The starting design was a 74-residue minibinder modelled against a LytTR family DNA-binding domain-containing protein. Every structure and binding outcome here was computed; nothing was measured.

Target sequence: MEISFCEDPTANPPRVVVYAQQRDAAVDVLLQRISLLSSRDMIQARSPNGAVILKVSDIALFRSYNKQVFARYGGHDLVVRETLKSLEHSLPEHLFQRISNSVIVNLRFLRRFDLHANGVISATLRDETSVKVTGTYMDTLKERLISS

Starting binder: MPKPNKIKITVTPSDDGKSYHLTIEIEEDTDPEVRRYAFELIERISGSPPTTVKEMEKALERVLKEFEEEEEEQ

A model of the two together, with the target as the first chain:
């Protein structure tokens, strides 16, 4: 197996491409192993008392407001110095789903959906946080659920 | 698809009685695959939302039957 690096200033996040004669079981295992390496399990956040390391599986959601990104952990909002776009590509795909321009939700914390006749959809998490779901992200979410 | 015995679905009339509120509740210990099933249910219903409680209940029955037929065809 040959491994190389190609510098591309526009590749943010980094991109991995596997070239093979055909897609078979060995290629599928390789792709799965690469996907597991790209999934993070810890993230650094900031609290009033300094930097803290959080287990991502225990984070209920990430939310952007006032040009800052916050992680909801144990009922507290802690600042994370990453964008939602960066987080979307590094977080475990099977646990996290972006549901709006400003919110990524942990599916383990999802408790309830509410659909109103006017078409508004809201999602409520176990920590009582309620967030709006936009139709554009609902289509993307369906595709991820079907493919998993 | 997993059977949604850990998902509770409720259709409630609006306060003025002219419309509805569909709620899909997920139990505490439900795993992510069942939670994803709830996303699919809400999406299929929200694509053409009915205007009355009775119409919503019929639409819900139709979507659930569609899921069962799709699983049997696989």
């Amino acid at each position: 197996m040959e491994i190389s690096f190609c510098e591309d200033p526009t590749a943010n996040p980094p991109r991995v491409v596997v070239y093979a004669q055909q897609r078979d079981a060995a290629v599928d295992v390789l792709l799965q192993r690469i996907s597991l390496l790209s999934s993070r399990d810890m993230i650094q956040a900031r609290s009033p008392n300094g930097a803290v390391i959080l287990k991502v599986s225990d984070i209920a959601l990430f939310r952007s407001y006032n040009k800052q990104v916050f992680a909801r952990y144990g009922g507290h909002d802690l600042v994370v110095r990453e964008t939602l776009k960066s987080l979307e590509h590094s977080l475990p795909e099977h646990l996290f789903q972006r549901i709006s321009n400003s919110v990524i939700v942990n599916l383990r914390f999802l408790r309830r959906f509410d659909l109103h006749a006017n078409g508004v959809i809201s999602a409520t998490l176990r920590d009582e946080t309620s967030v709006k779901v936009t139709g554009t992200y609902m289509d993307t979410l369906k595709e991820r659920l079907i493919s998993s | 698809m997993p059977k949604p015995n850990k998902i509770k679905i409720t259709v409630t009339p609006s306060d003025d009685g002219k419309s509805y509120h569909l709620t899909i509740e997920i139990e505490e210990d439900t795993d992510p695959e069942v939670r994803r099933y709830a996303f699919e249910l809400i999406e299929r219903i929200s694509g053409s939302p009915p205007t009355t409680v009775k119409e919503m209940e019929k639409a819900l029955e139709r979507v659930l039957k569609e899921f069962e037929e799709e699983e049997e065809e696989q």

The binder's second strand lay along a target strand, with Leu22, Ile24 and Ile26 forming backbone hydrogen bonds to target Leu115, Phe113 and Arg111. Binder His21 and Thr23 hydrogen-bonded to target Asp114. Alongside, the binder's first helix covered a largely hydrophobic target surface that included Leu107, Phe113, Leu115, Ile121 and Met138.

Each candidate was built on the baseline, the best design at that point. All mutations were in the binder, and residues numbered above 74 belong to the target.

## Candidate 1

The mutations were p.Tyr20Asn, p.Ile24Phe and p.Arg44His. Tyr20 had rested on target Ala117, Ile24 had paired with the backbone of Phe113, and Arg44 had no lasting target contact.

If tested, this candidate was predicted to come out far behind the baseline. It found no reliable pose. A bulky ring at position 24 may have disturbed strand pairing, but the mutations could not be separated.

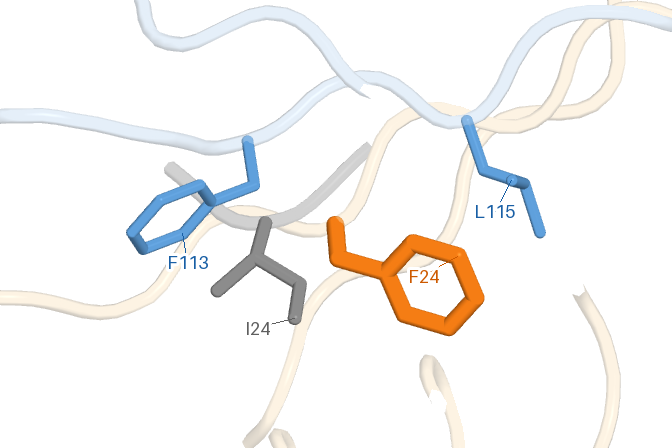
p.Ile24Phe near target Phe113 and Leu115, with the old side chain gray, the new one orange and target residues blue. Throughout, dashed lines are the polar contacts of just the one model drawn; the description keeps to bonds found in a majority of the models.

## Candidate 2

In the first helix, p.Ile42Val was combined with p.Glu43Leu. Ile42 had packed against target Phe113, Leu115 and Met138; Glu43 had touched Met138, close to the similarly charged Asp139.

Relative to the baseline, the pair made a far better predicted binder and was carried forward. Val42 sat against Phe113 and Ile121, Leu43 kept the Met138 contact, and binder Pro32 reached Leu107. Replacing an acid with leucine plausibly relieved repulsion and suited the nonpolar surface, while valine may have let the helix settle.

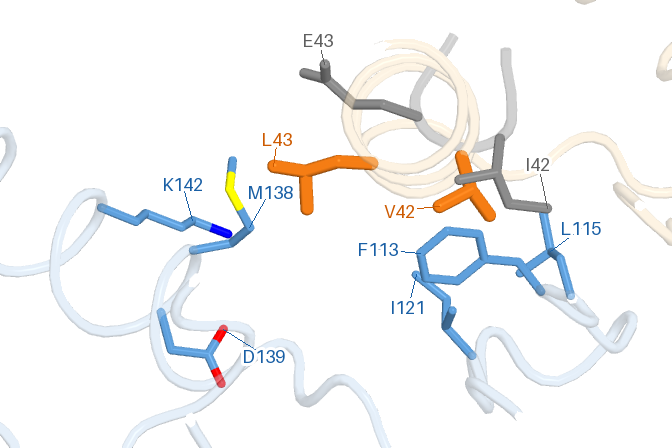
p.Ile42Val and p.Glu43Leu with target Phe113, Ile121, Met138 and Asp139.

## Candidate 3

This candidate carried p.Tyr20Phe, p.Phe39Leu and p.Glu71Ile. Tyr20 had lain against target His116 and Ala117, and Phe39 against Gln97, Ile99 and Phe113. Glu71 had no regular partner on the target.

The predicted outcome for target engagement was a loss. Phe20 only grazed the target, Leu39 retained just Phe113, and Ile71 stayed clear. Binder Ile26 also left Leu110. Thinner packing in this combination may have been responsible.

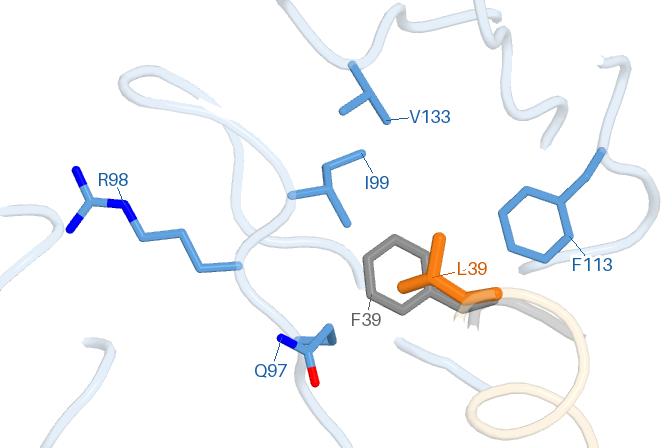
p.Phe39Leu with target Gln97, Ile99 and Phe113.

## Candidate 4

The mutations were p.Thr23Arg and p.Pro32Ile. Strand residue Thr23 had touched target Arg112 and hydrogen-bonded to Asp114, while Pro32, early in the first helix, had rested on Leu107.

The model said the pair greatly weakened the interface. No dependable pose emerged, leaving no contacts to explain the result or implicate either mutation.

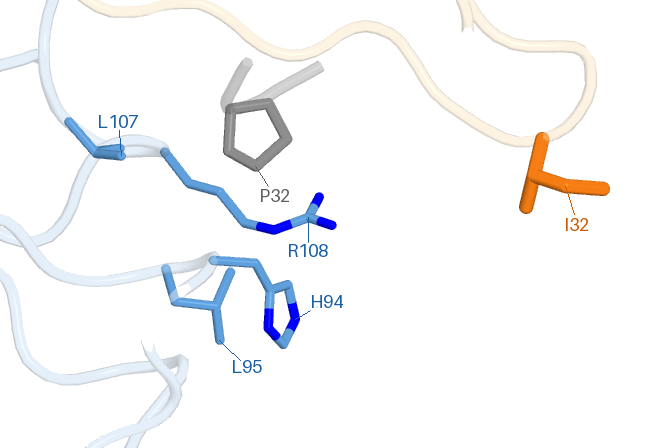
p.Pro32Ile, laid onto the earlier design's pose, near target Leu107 and Arg108.

## Candidate 5

Here p.Pro32Ile was paired with p.Ser46Ala. Pro32 had contacted target Leu107, and Ser46, at the helix's far end, Leu115 and Ile121.

With these mutations, predicted binding came out about equal to the baseline, which was kept. Ile32 added Arg108, Ala46 preserved serine's contacts, and binder Phe39 reached Val133. Both substitutions seemed tolerable, although the extra packing brought no evident gain.

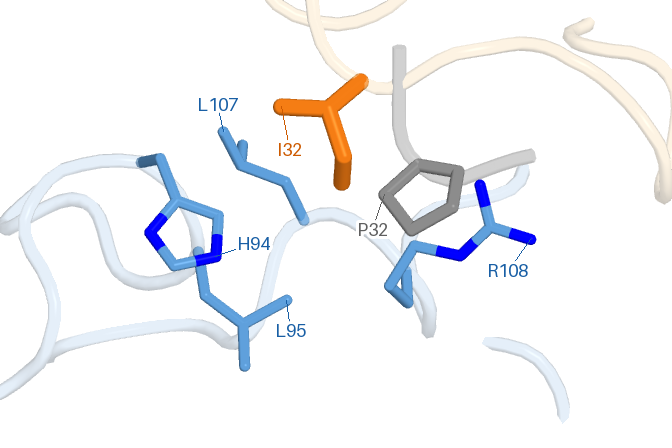
p.Pro32Ile with target His94, Leu95, Leu107 and Arg108.

## Candidate 6

This candidate combined p.Leu22Ile and p.Glu28Asn. Leu22 had met target Leu115 through both backbone and side chain. Glu28, in the loop after the strand, had formed a salt bridge with Arg111.

Swapping these in left a much weaker predicted binder. Ile22 kept leucine's contacts, but Asn28 merely brushed Arg126. Binder Tyr20 gained backbone pairing with Ala117, while His21 lost Asp114 and Pro32 lost Leu107. The missing salt bridge and a shifted strand were both plausible causes.

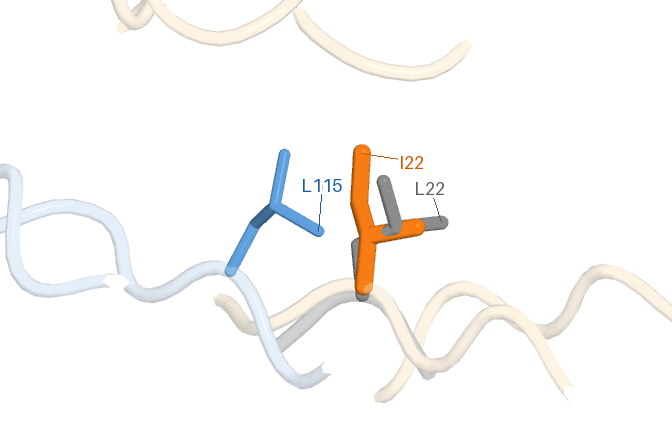
p.Leu22Ile beside target Leu115.

## Candidate 7

The mutations were p.Tyr20Arg and p.Ser46Ala. Tyr20 had covered target His116 and Ala117; Ser46 had touched Leu115 and Ile121.

In a test, this pair would be expected to fall far behind the baseline. Arg20 bonded to the backbone of Ala117 without reproducing the ring's packing, and binder His21 lost its hydrogen bond to Asp114. Ala46 kept its contacts and had been tolerated in candidate 5, so suspicion fell on the arginine.

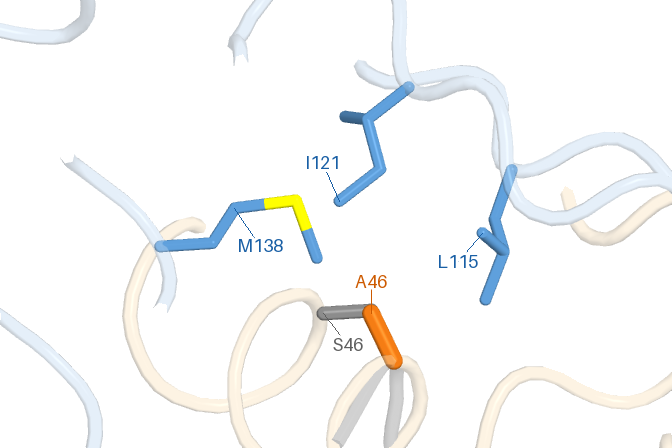
p.Ser46Ala with target Leu115, Ile121 and Met138.

## Candidate 8

This candidate joined p.Arg36Glu to the reversion p.Val42Ile. Arg36 had hydrogen-bonded to target Gln97 and the Glu93 backbone and leaned on Leu107. Val42 had packed against Phe113 and Ile121.

Compared with the baseline, these made a far poorer predicted binder. Glu36 held no stable contact. Ile42 added Leu115, but binder Ile26 lost packing on Leu110 and Arg111, and Pro32 left Leu107. Glutamate cannot donate arginine's hydrogen bonds, a likely cost, though the larger residue at 42 may have contributed.

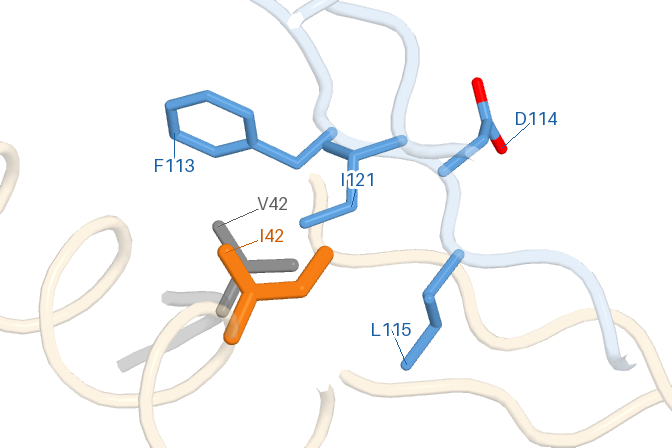
p.Val42Ile with target Phe113, Leu115 and Ile121.

## Candidate 9

The mutations were p.Pro32Ile and p.Arg35Tyr. Pro32 had touched target Leu107. Arg35 had packed along Leu107, Arg108 and Leu110, hydrogen-bonding to the backbones of those leucines.

For target engagement, the computed outcome was an improvement, and this became the baseline. Ile32 contacted Leu107 and Arg108. Tyr35 preserved arginine's packing and hydrogen-bonded to Arg126 and the Arg108 backbone. Binder Glu28 and Thr30 gained contacts with Arg126 and Arg108 respectively, although Ile26 lost some packing. A neutral ring probably suited this arginine-rich patch better than another positive charge, but p.Arg35Tyr was not tried alone.

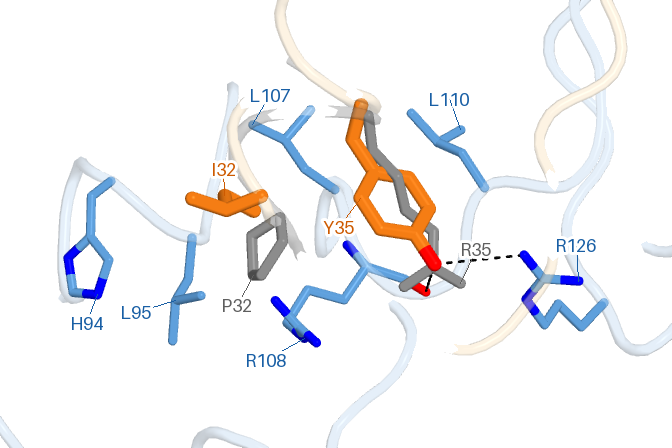
p.Arg35Tyr and p.Pro32Ile with target Leu107, Arg108, Leu110 and Arg126.

## Candidate 10

Here p.Ile24Thr accompanied p.Glu28Lys. Ile24 had paired with the backbone of target Phe113, and Glu28 had rested against Arg126.

According to the model, the pair sharply weakened the interface. Both new residues kept those contacts, and others appeared, including a salt bridge from binder Glu25 to Arg111, so the contacts offered little explanation. Lysine may have been unwelcome near Arg126, or threonine too small and polar to replace isoleucine.

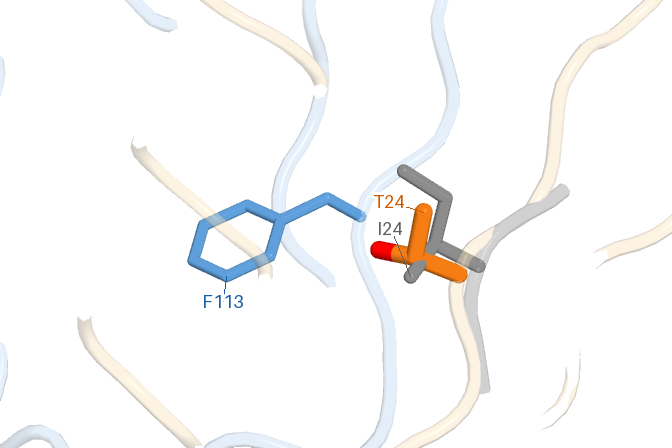
p.Ile24Thr beside target Phe113.

## Candidate 11

The first helix received p.Ile32His, p.Arg36Met and p.Ser46Thr. Ile32 had packed on target Leu107 and Arg108, Arg36 had touched Leu107 and bonded to the Glu93 backbone, and Ser46 had met Leu115 and Ile121.

Predicted binding came out weaker than for the baseline. His32 only skimmed Glu93, His94 and Leu107. Met36 lay against Leu107 and Leu145 without the hydrogen bond, while Thr46 matched serine's contacts. Looser anchoring at the start of the helix seemed the likeliest reason.

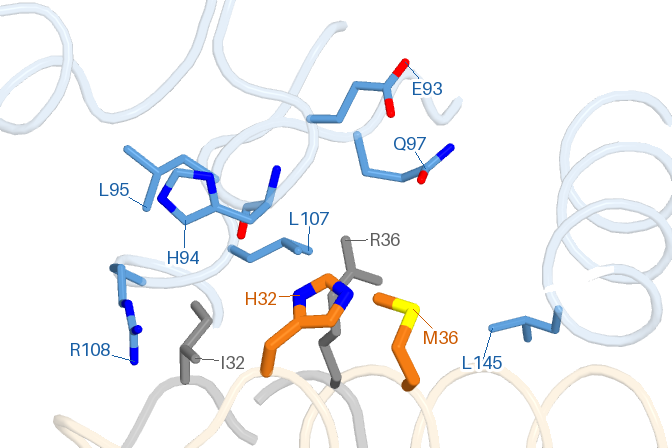
p.Arg36Met and p.Ile32His with target Glu93, Leu107, Arg108 and Leu145.

## Candidate 12

The mutations were p.Phe39Leu, p.Glu40Val and p.Phe67Gln. Phe39 had contacted target Gln97, Ile99, Phe113 and Leu141. Glu40 had hardly reached Leu145, and Phe67, in the second helix, had no persistent target contact.

With all three swapped in, the design ended up a stronger predicted binder and became the baseline. Leu39 packed on Gln97, Phe113 and Leu145, Val40 also met Leu145, and Gln67 stayed away. Binder Arg36 traded Leu107 for a hydrogen bond to the His94 backbone. Nonpolar cover for Leu145 may have helped. Since p.Phe39Leu had also appeared in the weaker candidate 3, its value possibly depended on its neighbours.

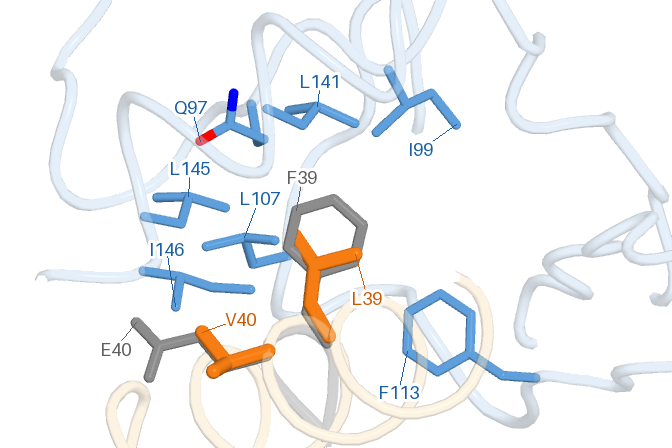
p.Phe39Leu and p.Glu40Val with target Gln97, Phe113, Leu141 and Leu145.

## Candidate 13

This candidate carried p.Tyr20Phe and p.Glu33Ala. Tyr20 had rested on target His116 and Ala117; Glu33 had not engaged the target consistently.

If tested, it was expected to trail the baseline. Phe20 moved onto Leu115, Ala33 remained unengaged, and binder Arg36 lost its bond to His94. The displaced ring may have mattered, though an indirect effect of Ala33 could not be excluded.

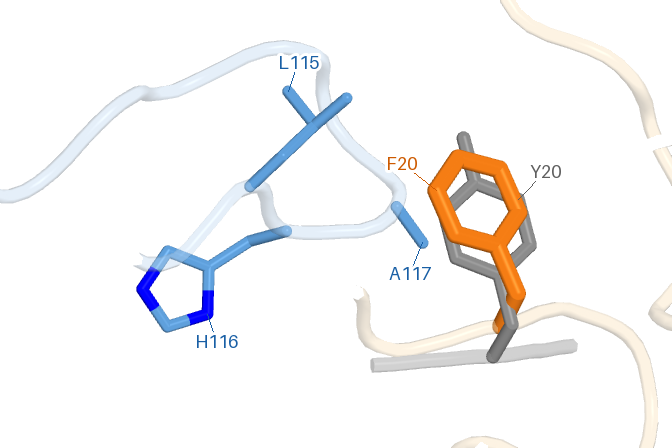
p.Tyr20Phe with target Leu115, His116 and Ala117.

## Candidate 14

The mutations were p.Ile9Thr and p.Ile45Leu. Ile9, in the first strand, had no sustained target contact, while Ile45 had packed on target Leu115.

Relative to the baseline, these gave an equivalent predicted binder and were not adopted. Thr9 stayed off the target, Leu45 scarcely touched Leu115, and binder Ser46 lost that contact too. Packing at this end of the helix apparently had some slack.

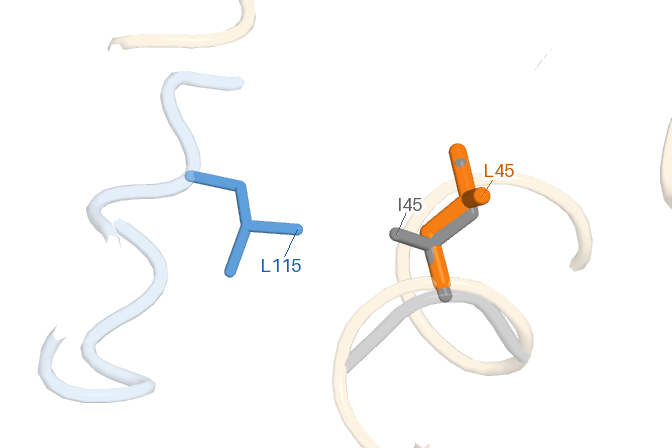
p.Ile45Leu beside target Leu115.

## Candidate 15

Here p.Thr23Arg was combined with p.Glu71Ile. Thr23 had touched target Arg112 and hydrogen-bonded to Asp114; Glu71 had lacked a stable contact.

The modelled outcome for engagement was no change, and the baseline stood. Arg23 formed a salt bridge with Asp114 but sat near the positive Arg112, so attraction and repulsion may have cancelled. Ile71 reached Leu145 amid scattered gains and losses elsewhere. Arginine at 23 was thus tolerated here, leaving candidate 4 unexplained.

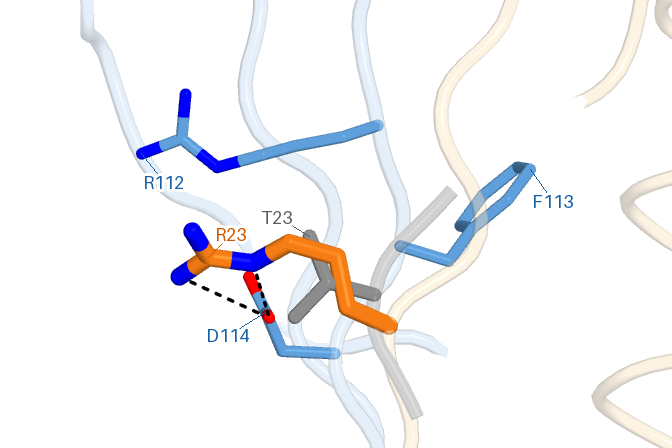
p.Thr23Arg with target Arg112, Phe113 and Asp114.

## Candidate 16

The mutations were p.Leu22Tyr, p.Ser46Ala and p.Glu70Leu. Leu22 had paired with and packed on target Leu115, Ser46 had touched Leu115 and Ile121, and Glu70 had no enduring contact.

The model indicated a weakened interface. Tyr22 and Ala46 retained the old contacts and Leu70 made none, but binder Tyr20 came away from His116 and Ala117. The larger side chain at 22 may have nudged this end of the strand.

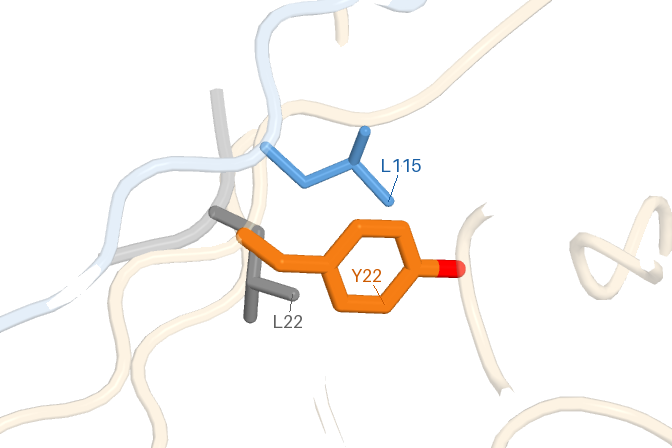
p.Leu22Tyr beside target Leu115.

## Candidate 17

This candidate removed two hydroxyls through p.Tyr20Phe and p.Tyr37Phe. Tyr20 had packed against target His116 and Ala117, whereas Tyr37 had no regular target contact.

With this pair, computed binding came out below the baseline. Phe20 exchanged its packing for a backbone bond to Ala117, and Phe37 stayed unengaged. Binder Arg36 lost His94, although it gained Leu107 and Leu39 gained Leu141. As in candidate 13, the lost ring packing and hydrogen bond were possible causes.

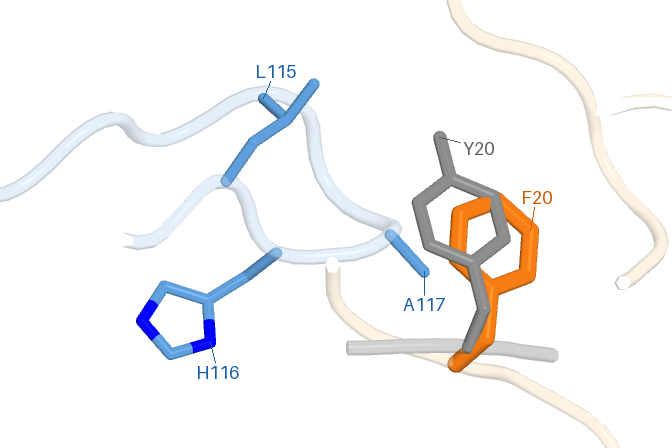
p.Tyr20Phe near target Leu115, His116 and Ala117.

## Candidate 18

The mutations were p.Leu22Met and p.Arg36Phe. Leu22 had held target Leu115 by backbone pairing and packing, and Arg36 had hydrogen-bonded to the backbones of Glu93 and His94.

Swapping them in produced a weaker predicted binder. Met22 kept leucine's contacts. Phe36 spread over Leu107, Leu141, Arg144 and Leu145, and binder Leu39 gained Ile99 and Leu141. The added packing perhaps failed to repay the lost hydrogen bonds, or flexible methionine fitted less well than leucine.

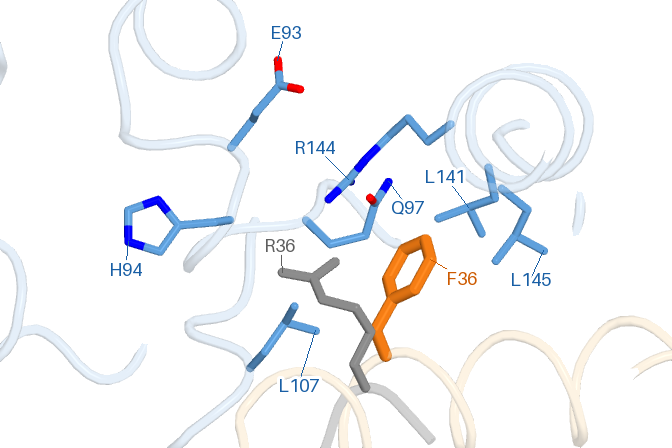
p.Arg36Phe with target Glu93, His94, Leu107, Leu141, Arg144 and Leu145.

## Candidate 19

This candidate carried p.Tyr20Phe, p.Thr30Arg and p.Ser46Ala. Tyr20 had lain on target His116 and Ala117, loop residue Thr30 had bonded through its backbone to Arg108, and Ser46 had touched Leu115 and Ile121.

If tested, it was predicted to finish level with the baseline, which was retained. All three replacements preserved those contacts, with some packing reshuffled elsewhere. Phenylalanine at 20 seemed acceptable when its ring stayed in place, and a backbone bond at 30 would not require threonine.

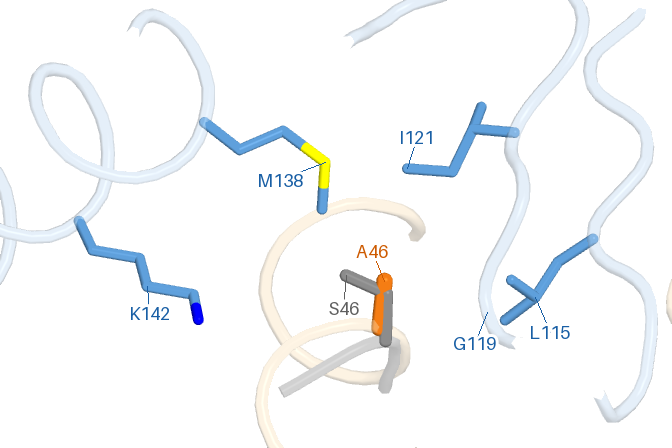
p.Ser46Ala with target Leu115, Gly119 and Ile121.

## The final design and the target's preferences

Candidate 12 was the best overall, predicted to bind far better than the start and with a well-defined modelled interface. It carried p.Pro32Ile, p.Arg35Tyr, p.Phe39Leu, p.Glu40Val, p.Ile42Val, p.Glu43Leu and p.Phe67Gln.

Final binder: MPKPNKIKITVTPSDDGKSYHLTIEIEEDTDIEVYRYALVLVLRISGSPPTTVKEMEKALERVLKEQEEEEEEQ

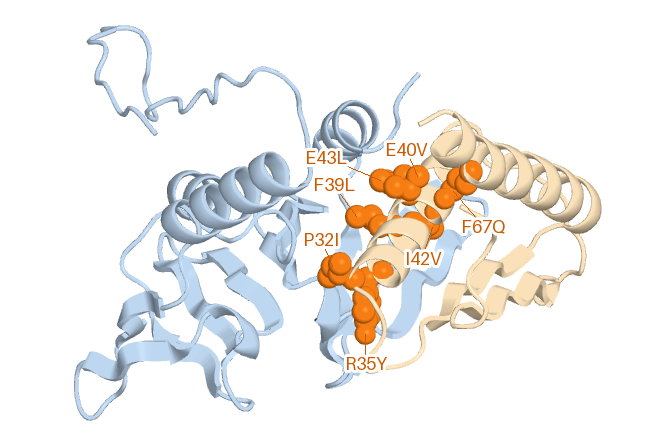
The whole final complex, target pale blue and binder pale orange, with side chains that differ from the start as orange spheres.

Because mutations came in groups, preferences at single positions remained inferences. The predictions favored a binder strand paired with target Arg111, Phe113 and Leu115, keeping Leu22 and Ile24, with His21 and a polar residue at 23 facing Asp114. An aromatic ring at 20, most dependably tyrosine, suited His116 and Ala117.

On the helix, they favored aliphatic side chains: Leu39 and Val40 against target Leu145, Val42 against Phe113 and Ile121, and Leu43 against Met138 and Leu141. Ile32 and Tyr35 suited the Leu107 and Arg108 patch, Glu28 complemented the nearby target arginines, and Arg36 supplied hydrogen bonds to the Glu93 and His94 backbones. Position 46 accepted serine or alanine.

The predictions argued against an acid at binder position 43 near target Asp139, and against positive charge at 28 or 35 near Arg126. Every candidate that replaced Leu22, Ile24, Glu28 or Arg36 was predicted to bind more weakly, even when it gained contacts elsewhere.